# Designing a minibinder for a four-helix bundle copper-binding protein

An arginine near the end of a helix marks this site on a four-helix bundle copper-binding protein from Bacteroidota. Nearby lie a short loop, a hydrophobic patch and several acidic side chains.

Target sequence: MKNEATEKAILACLSCMRACNWCASECIRMANADHVGCVEKCLDCAAICTMCAEFLSRDSSFGKPVMVLCAEICTACAEECEKHAHHHEHCRICAEACRACAEACRA

Starting binder, 86 residues: SLKRVAEEIVARFRAAQRTANPADAAVLRLVEQIFEIYLAHAADDEEREDEFKEFLTTALQRKMAKVPGSPALQRLFREQIERVQS

Predicted complex (target, then binder):
Amino acid sequence: MKNEATEKAILACLSCMRACNWCASECIRMANADHVGCVEKCLDCAAICTMCAEFLSRDSSFGKPVMVLCAEICTACAEECEKHAHHHEHCRICAEACRACAEACRA
Amino acid sequence: SLKRVAEEIVARFRAAQRTANPADAAVLRLVEQIFEIYLAHAADDEEREDEFKEFLTTALQRKMAKVPGSPALQRLFREQIERVQS
Repeated sequence: MKNEATEKAILACLSCMRACNWCASECIRMANADHVGCVEKCLDCAAICTMCAEFLSRDSSFGKPVMVLCAEICTACAEECEKHAHHHEHCRICAEACRACAEACRA
Repeated sequence: SLKRVAEEIVARFRAAQRTANPADAAVLRLVEQIFEIYLAHAADDEEREDEFKEFLTTALQRKMAKVPGSPALQRLFREQIERVQS
């Protein structure tokens, strides 16, 4: 049975992966070139969150190193999304999910 | 049309990935992902074609900068930028 902190990190990673993929899709639909950087960060963040959730779910010996990297990438993604959060709900939701995931991975 | 150009770009970048070194292949794959999402979710919006051209051009330009040691890939990127803008 996984401890509470690990379970919380897994769920935060899955939520963040979903929010980041949605944000990337919405940013592309908006066709605003100022959001290309956000798309790039969101696709990277979704990928690392997927890997992190997988490693933690299997109790991988590399879970801790992946969590450190995941927190770093989620923080960078959140900072990028926050540039647009006041005008775009998908960016705000993604940034909040990324911040929550980074916190969970650092705990 | 921009949709048809994007479909051709996806095919060309997939082919280039097969012979590129791993770092260049990763750059090509990210661009391919962006174009695939465009094709899946946005390509039928013809009213905003000029805005999509600018978006996709920006994505290509940003990633072309990440393959500086490959003249063949630099040429591939420039050609696709021209096709998107045409």

That arginine is the target's R29. The target's loop holds A31 and N32, and its patch comprises I28, V36, V39 and L43. The binder meets them mainly with helices 2 and 3. All structures and outcomes here are computed, and none comes from an experiment.

Each trial is compared with the parent sequence, the best design so far, and only mutations from an improved design carry forward.

## Trial 1: F52Y and R62L

In binder helix 3, F52 rests against target R29 and A31, while R62 touches target V36 and forms a salt bridge with target E40. What happens when they become tyrosine and leucine?

Predicted affinity falls sharply, and the binder cannot be placed reliably. The missing charge, the added hydroxyl or both may be responsible.

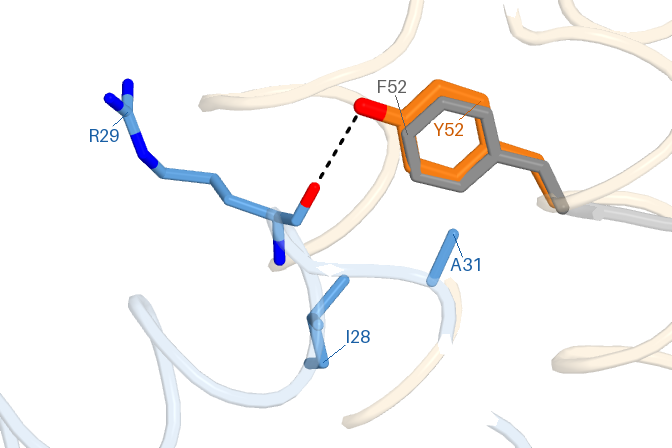
F52Y is shown with the old side chain gray, the new one orange and target I28, R29 and A31 blue. In every panel, a dashed line is a polar contact in that particular model; the description keeps to bonds found in a majority of the models.

## Trial 2: E51M and T58L

On helix 3, binder E51 grazes target A31, and binder T58 meets target A33 and V36. How do more hydrophobic replacements fare?

They are predicted to weaken binding. M51 settles against target A31 and L58 keeps threonine's partners, so the contacts do not explain the loss.

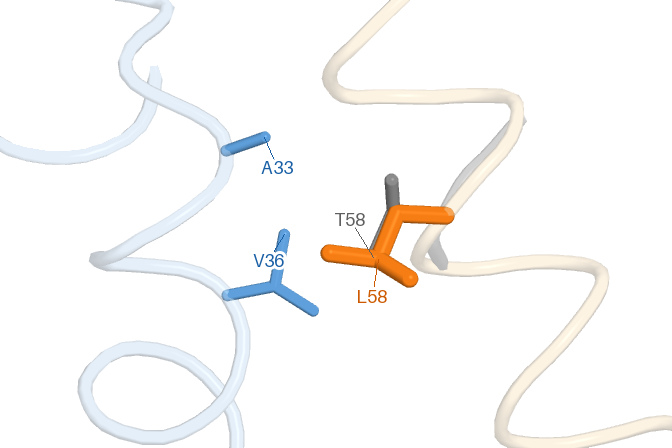
T58L appears beside target A33 and V36.

## Trial 3: I37E and F52Y

Binder I37, in helix 2, lies against target S25, I28 and L43, and binder F52 against target R29 and A31. What do glutamate and tyrosine do here?

The variant is far inferior by the score, with no dependable binding geometry. Burying a charge against the patch is probably costly, though F52Y may contribute.

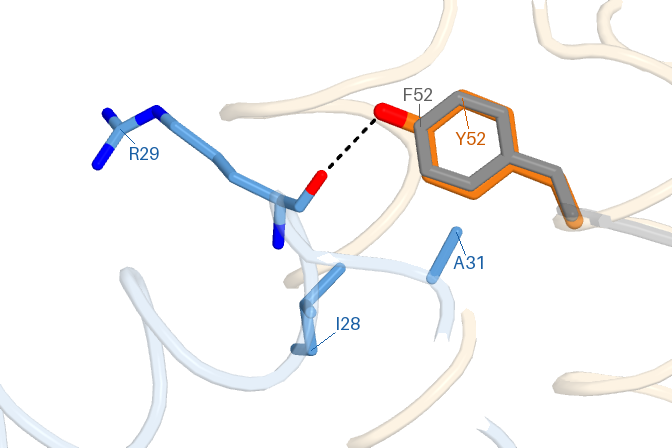
F52Y appears with target I28, R29 and A31.

## Trial 4: L30M

Binder L30, in helix 2, touches target L43. What does methionine change?

Predicted affinity rises, and L30M joins the parent sequence. The methionine keeps target L43 and also reaches target E40, probably because it is longer and more flexible.

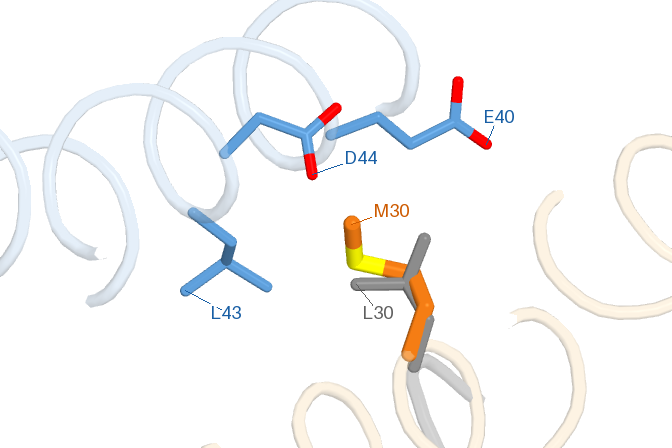
L30M is drawn with target E40, L43 and D44.

## Trial 5: I34L, I37H and Y38D

Along binder helix 2, I34 contacts target V39, I37 covers target S25, I28 and L43, and Y38 brushes target I28. What follows from replacing all three?

Predicted affinity drops steeply, leaving no trustworthy model of the complex. Histidine and aspartate likely suit the hydrophobic patch poorly, but no single mutation can be blamed.

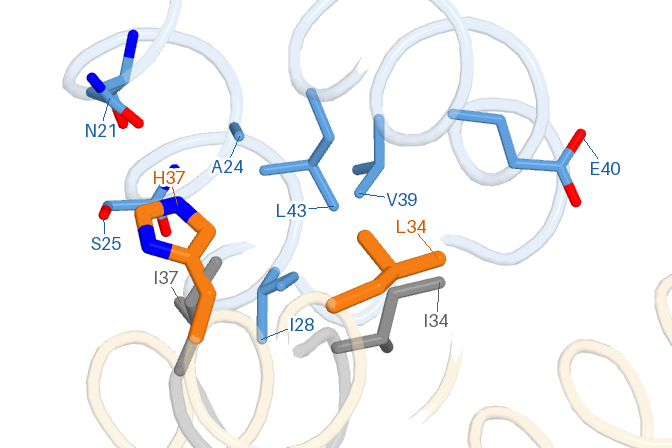
I37H and I34L are laid onto the earlier design's pose, near target S25, I28, V39 and L43.

## Trial 6: F55W

Binder F55, in helix 3, sits among target I28, A31, N32 and V36. How does tryptophan compare?

It is predicted to weaken binding greatly, and the binder's placement becomes uncertain. The double ring may be too bulky beside the target's loop.

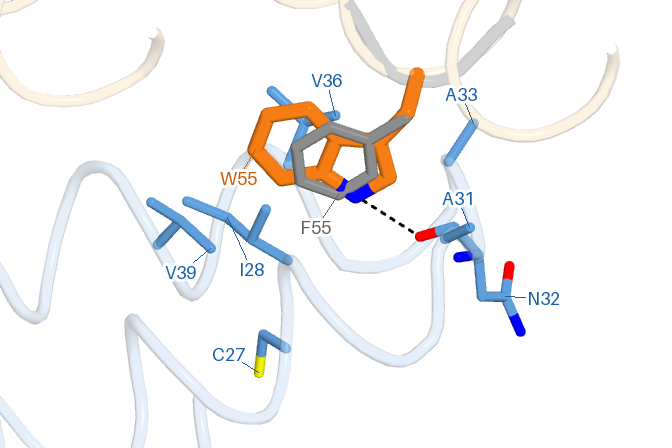
F55W is shown among target I28, A31, N32 and V36.

## Trial 7: F52A, F55Y and K63L

Binder F52 and F55 both touch target A31 and its surroundings, while binder K63, farther along helix 3, meets target E40. What comes of alanine, tyrosine and leucine?

By the score, the result is far inferior, and no reliable complex emerges. A lost ring, a buried hydroxyl or a lost positive charge could each matter.

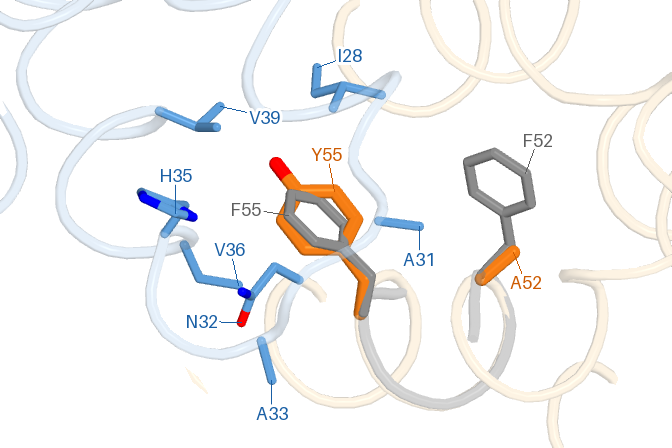
F55Y and F52A appear with target I28, A31, N32 and V36.

## Trial 8: N21T and F55V

Binder N21 lies in a loop without lasting target contact, and binder F55 touches target I28, A31, N32 and V36. How do threonine and valine fare?

The pair is predicted to strengthen binding, and both carry forward. T21 stays out of contact, while V55 meets target A31, N32 and A33. Binder R48 and E51 close on target A31, though binder M30 and K63 ease off target E40. Valine may let the loop sit closer, but its effect is not separated from that of N21T.

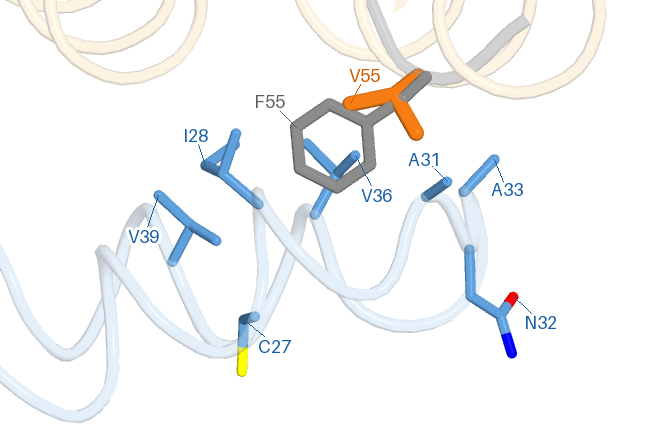
F55V is drawn with target I28, A31, N32, A33 and V36.

## Trial 9: E51Q

Binder E51 now rests on target A31. Does removing its charge matter?

Predicted affinity is about the same, so the parent sequence stands. Glutamine keeps the contact, which presumably needs no charge.

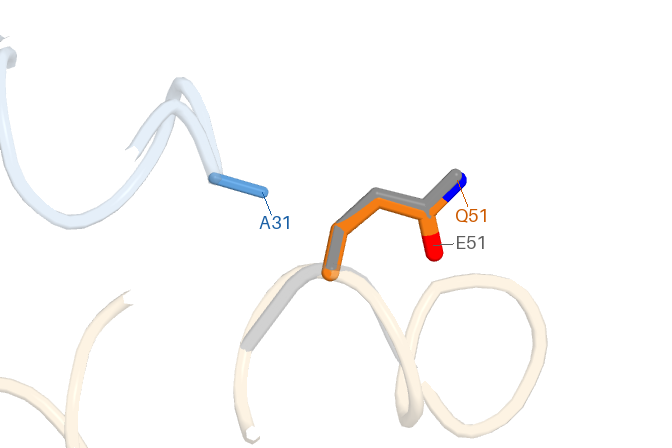
E51Q appears beside target A31.

## Trial 10: E82A

Binder E82, in helix 4, has no consistent target partner. What does alanine do?

The score holds about level. Alanine also lies outside the interface, and although binder M30 regains target E40, no clear benefit follows.

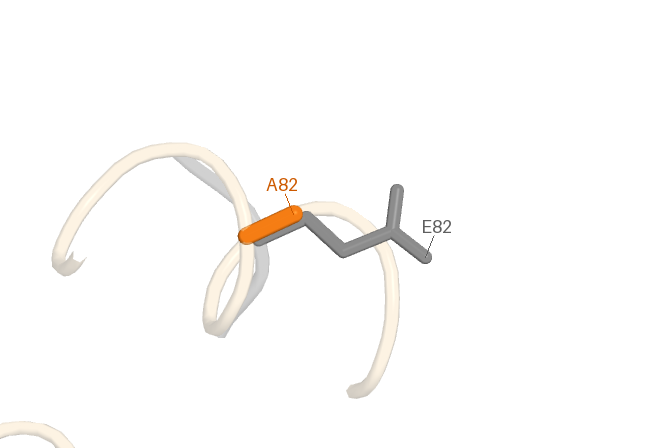
E82A is shown with no target residue near enough to draw.

## Trial 11: I37V

Binder I37 spans target S25, I28 and L43. What if it is one carbon smaller?

Predicted affinity hardly moves. Valine keeps target S25 and I28 but misses L43, and binder I34 loses target V39. The remaining hydrophobic contact may suffice.

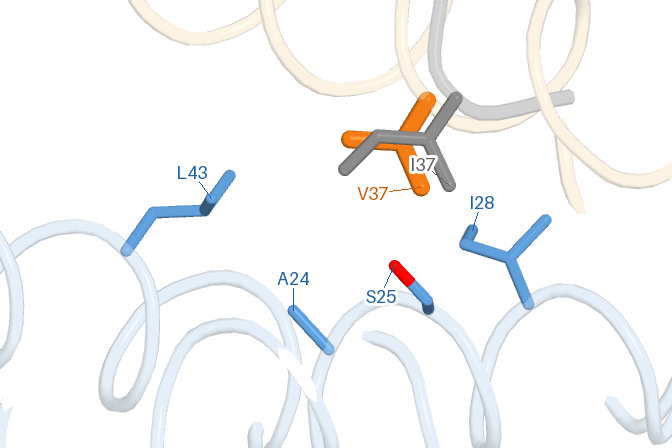
I37V is drawn with target A24, S25, I28 and L43.

## Trial 12: K63Q

Binder K63 now only skims target E40. How does neutral glutamine compare?

It is superior by the score and enters the parent sequence. Q63 hydrogen-bonds to target E40, which binder M30 touches again, while binder F52 loses target R29. A well-placed amide seems to offer more than a loosely held charge.

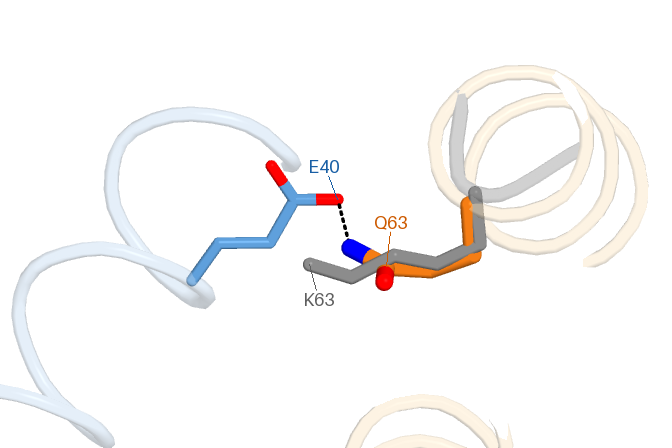
K63Q appears beside target E40.

## Trial 13: V55M

Binder V55 nestles against target A31, N32 and A33. What does a longer side chain do?

Predicted affinity falls steeply. Methionine adds contact with target I28, but binder H41 loses its backbone hydrogen bond with target R29, and binder E51 leaves target A31. The extra length may shift neighboring parts of the interface.

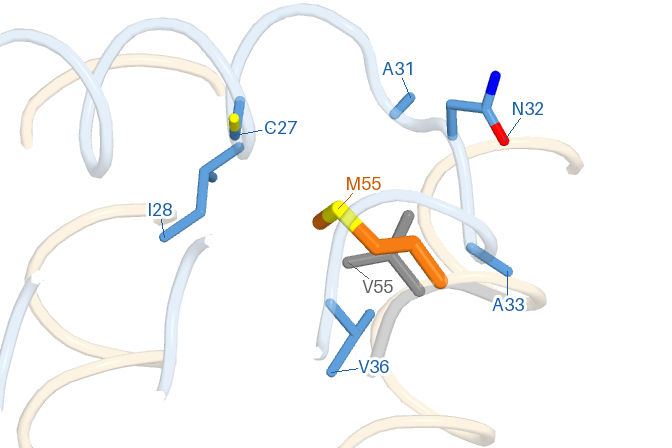
V55M is shown among target I28, A31, N32 and A33.

## Trial 14: E32Q, H41R and E51Q

In binder helix 2, E32 has no stable target contact, while H41 touches and hydrogen-bonds to target R29. Binder E51 meets target A31. How do these mutations fare together?

Predicted affinity rises, and all three carry forward. R41 hydrogen-bonds to target S25 and forms a salt bridge with target E26, despite lying against the like-charged target R29. Q32 stays out of contact, and Q51 keeps target A31. Since E51Q alone changes little, R41 is a plausible contributor, though it is not tested separately.

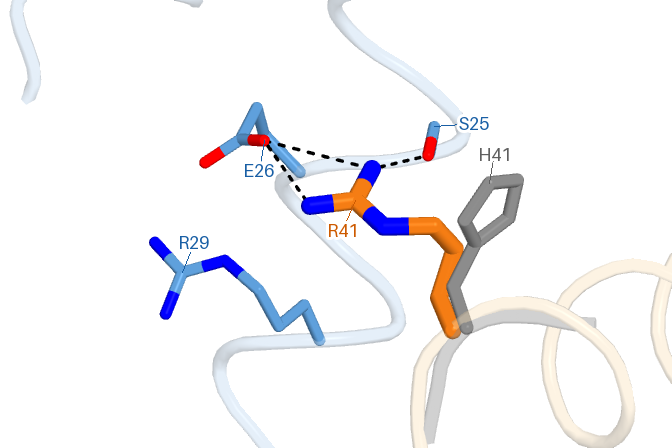
H41R is drawn with target S25, E26 and R29.

## Trial 15: V55L

Binder V55 contacts target A31, N32 and A33. What happens with leucine?

Predicted binding is essentially unchanged, and valine stays. Leucine gains target I28 and V36 but gives up N32, and binder R48 loses target A31. These changes may cancel.

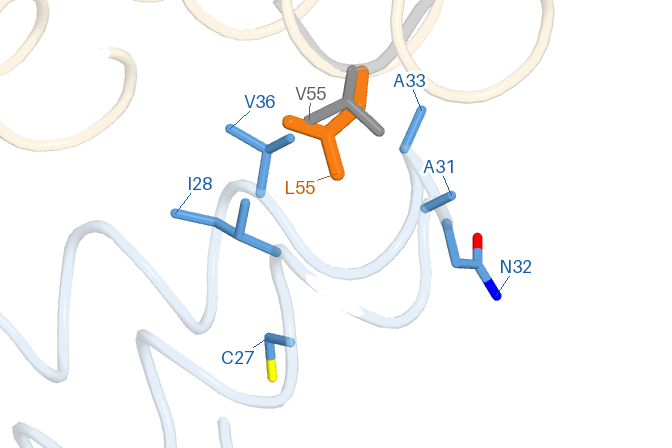
V55L appears with target I28, A31, N32, A33 and V36.

## Trial 16: A59S

Binder A59, in helix 3, lightly brushes target V36 and E40. What does a hydroxyl change?

The variant is about equal by the score. Serine only grazes target V36, so the hydroxyl apparently finds no partner on the target.

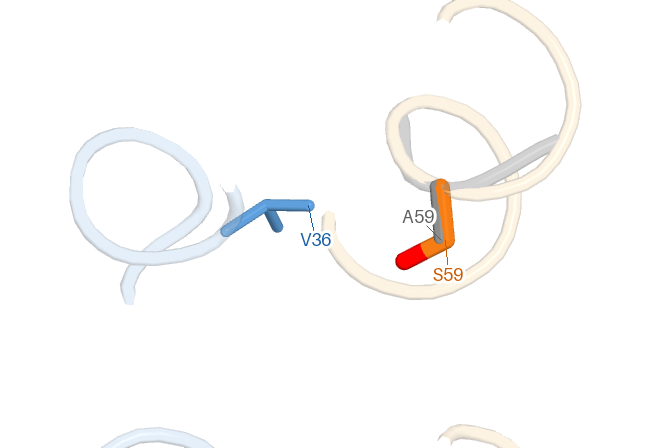
A59S is shown beside target V36.

## Trial 17: I34Y, E54I and R62V

Binder I34 touches target V39, binder E54 touches target A33, and binder R62 lies along target V36 and pairs with target E40. What do tyrosine, isoleucine and valine bring?

They are predicted to weaken binding greatly. Y34 hydrogen-bonds to the target backbone at V36 and E40, binder Q33 reaches target L43, and binder K66 forms a salt bridge with target E40. However, I54 and V62 scarcely reach the target, and binder R48 loses target A31. The new contacts probably cannot repay those lost.

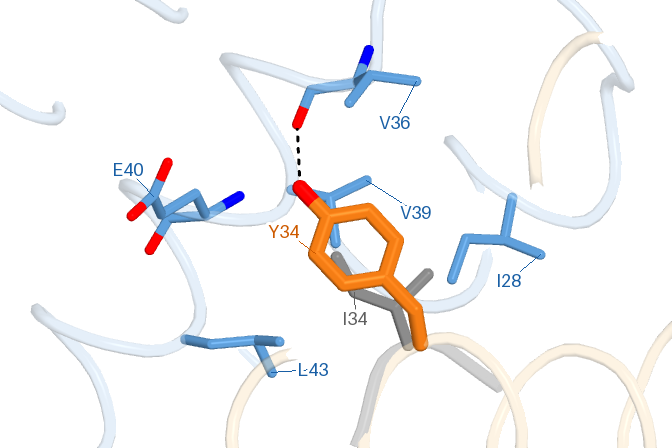
I34Y is drawn with target V36, V39, E40 and L43.

## Trial 18: E54K and M64R

In binder helix 3, E54 rests on target A33, and M64 has no regular target contact. What do positive charges do here?

Predicted affinity stays about level, and neither mutation is kept. K54 only brushes target A33 and R64 finds no partner, suggesting that neither position contributes much.

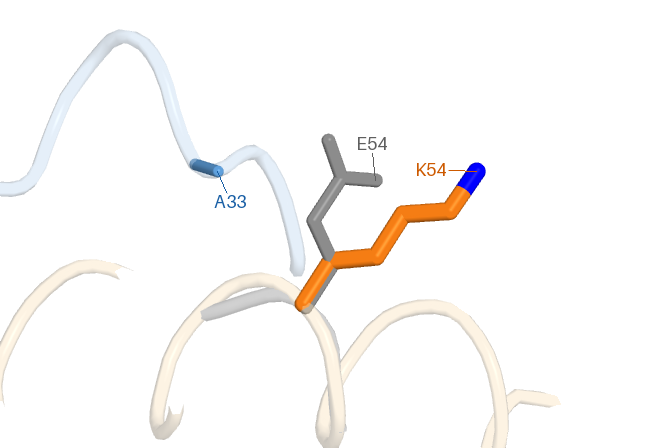
E54K appears beside target A33.

## What this target wants from a binder

The best design comes from trial 14 and is far superior to the start by the score. It carries N21T, L30M, E32Q, H41R, E51Q, F55V and K63Q.

Final sequence: SLKRVAEEIVARFRAAQRTATPADAAVLRMVQQIFEIYLARAADDEEREDQFKEVLTTALQRQMAKVPGSPALQRLFREQIERVQS

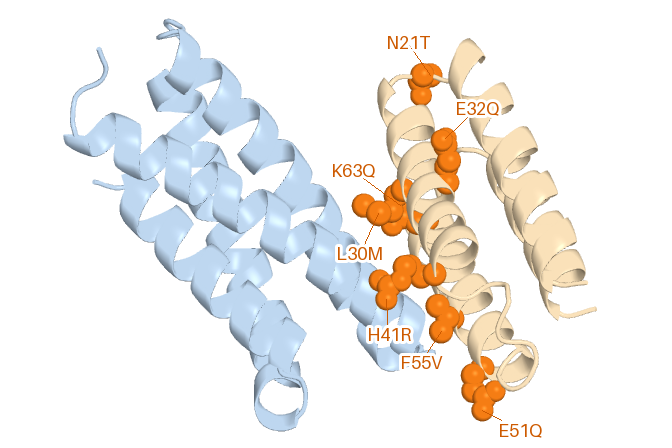
The final complex shows the target in pale blue and the binder in pale orange, with side chains that differ from the start as orange spheres.

The predictions favor a hydrophobic center. Binder M30, I34 and I37 cover target I28, V39 and L43, with methionine preferred to leucine at 30 and valine tolerated at 37. Against the target's loop, they favor a compact, branched side chain at binder position 55, either valine or leucine, alongside F52.

Polar anchors surround this center in the best model. Binder R41 engages target S25 and E26, binder R48 hydrogen-bonds to the backbone of target R29 and M30, and binder R62 and Q63 hold target E40.

The predictions disfavor tryptophan and methionine at binder position 55. They also caution against polar residues at 37, replacing F52 or R62, and combining E51M with T58L, although that evidence comes only from grouped mutations. An added contact is no guarantee of higher predicted affinity, especially when existing anchors are lost.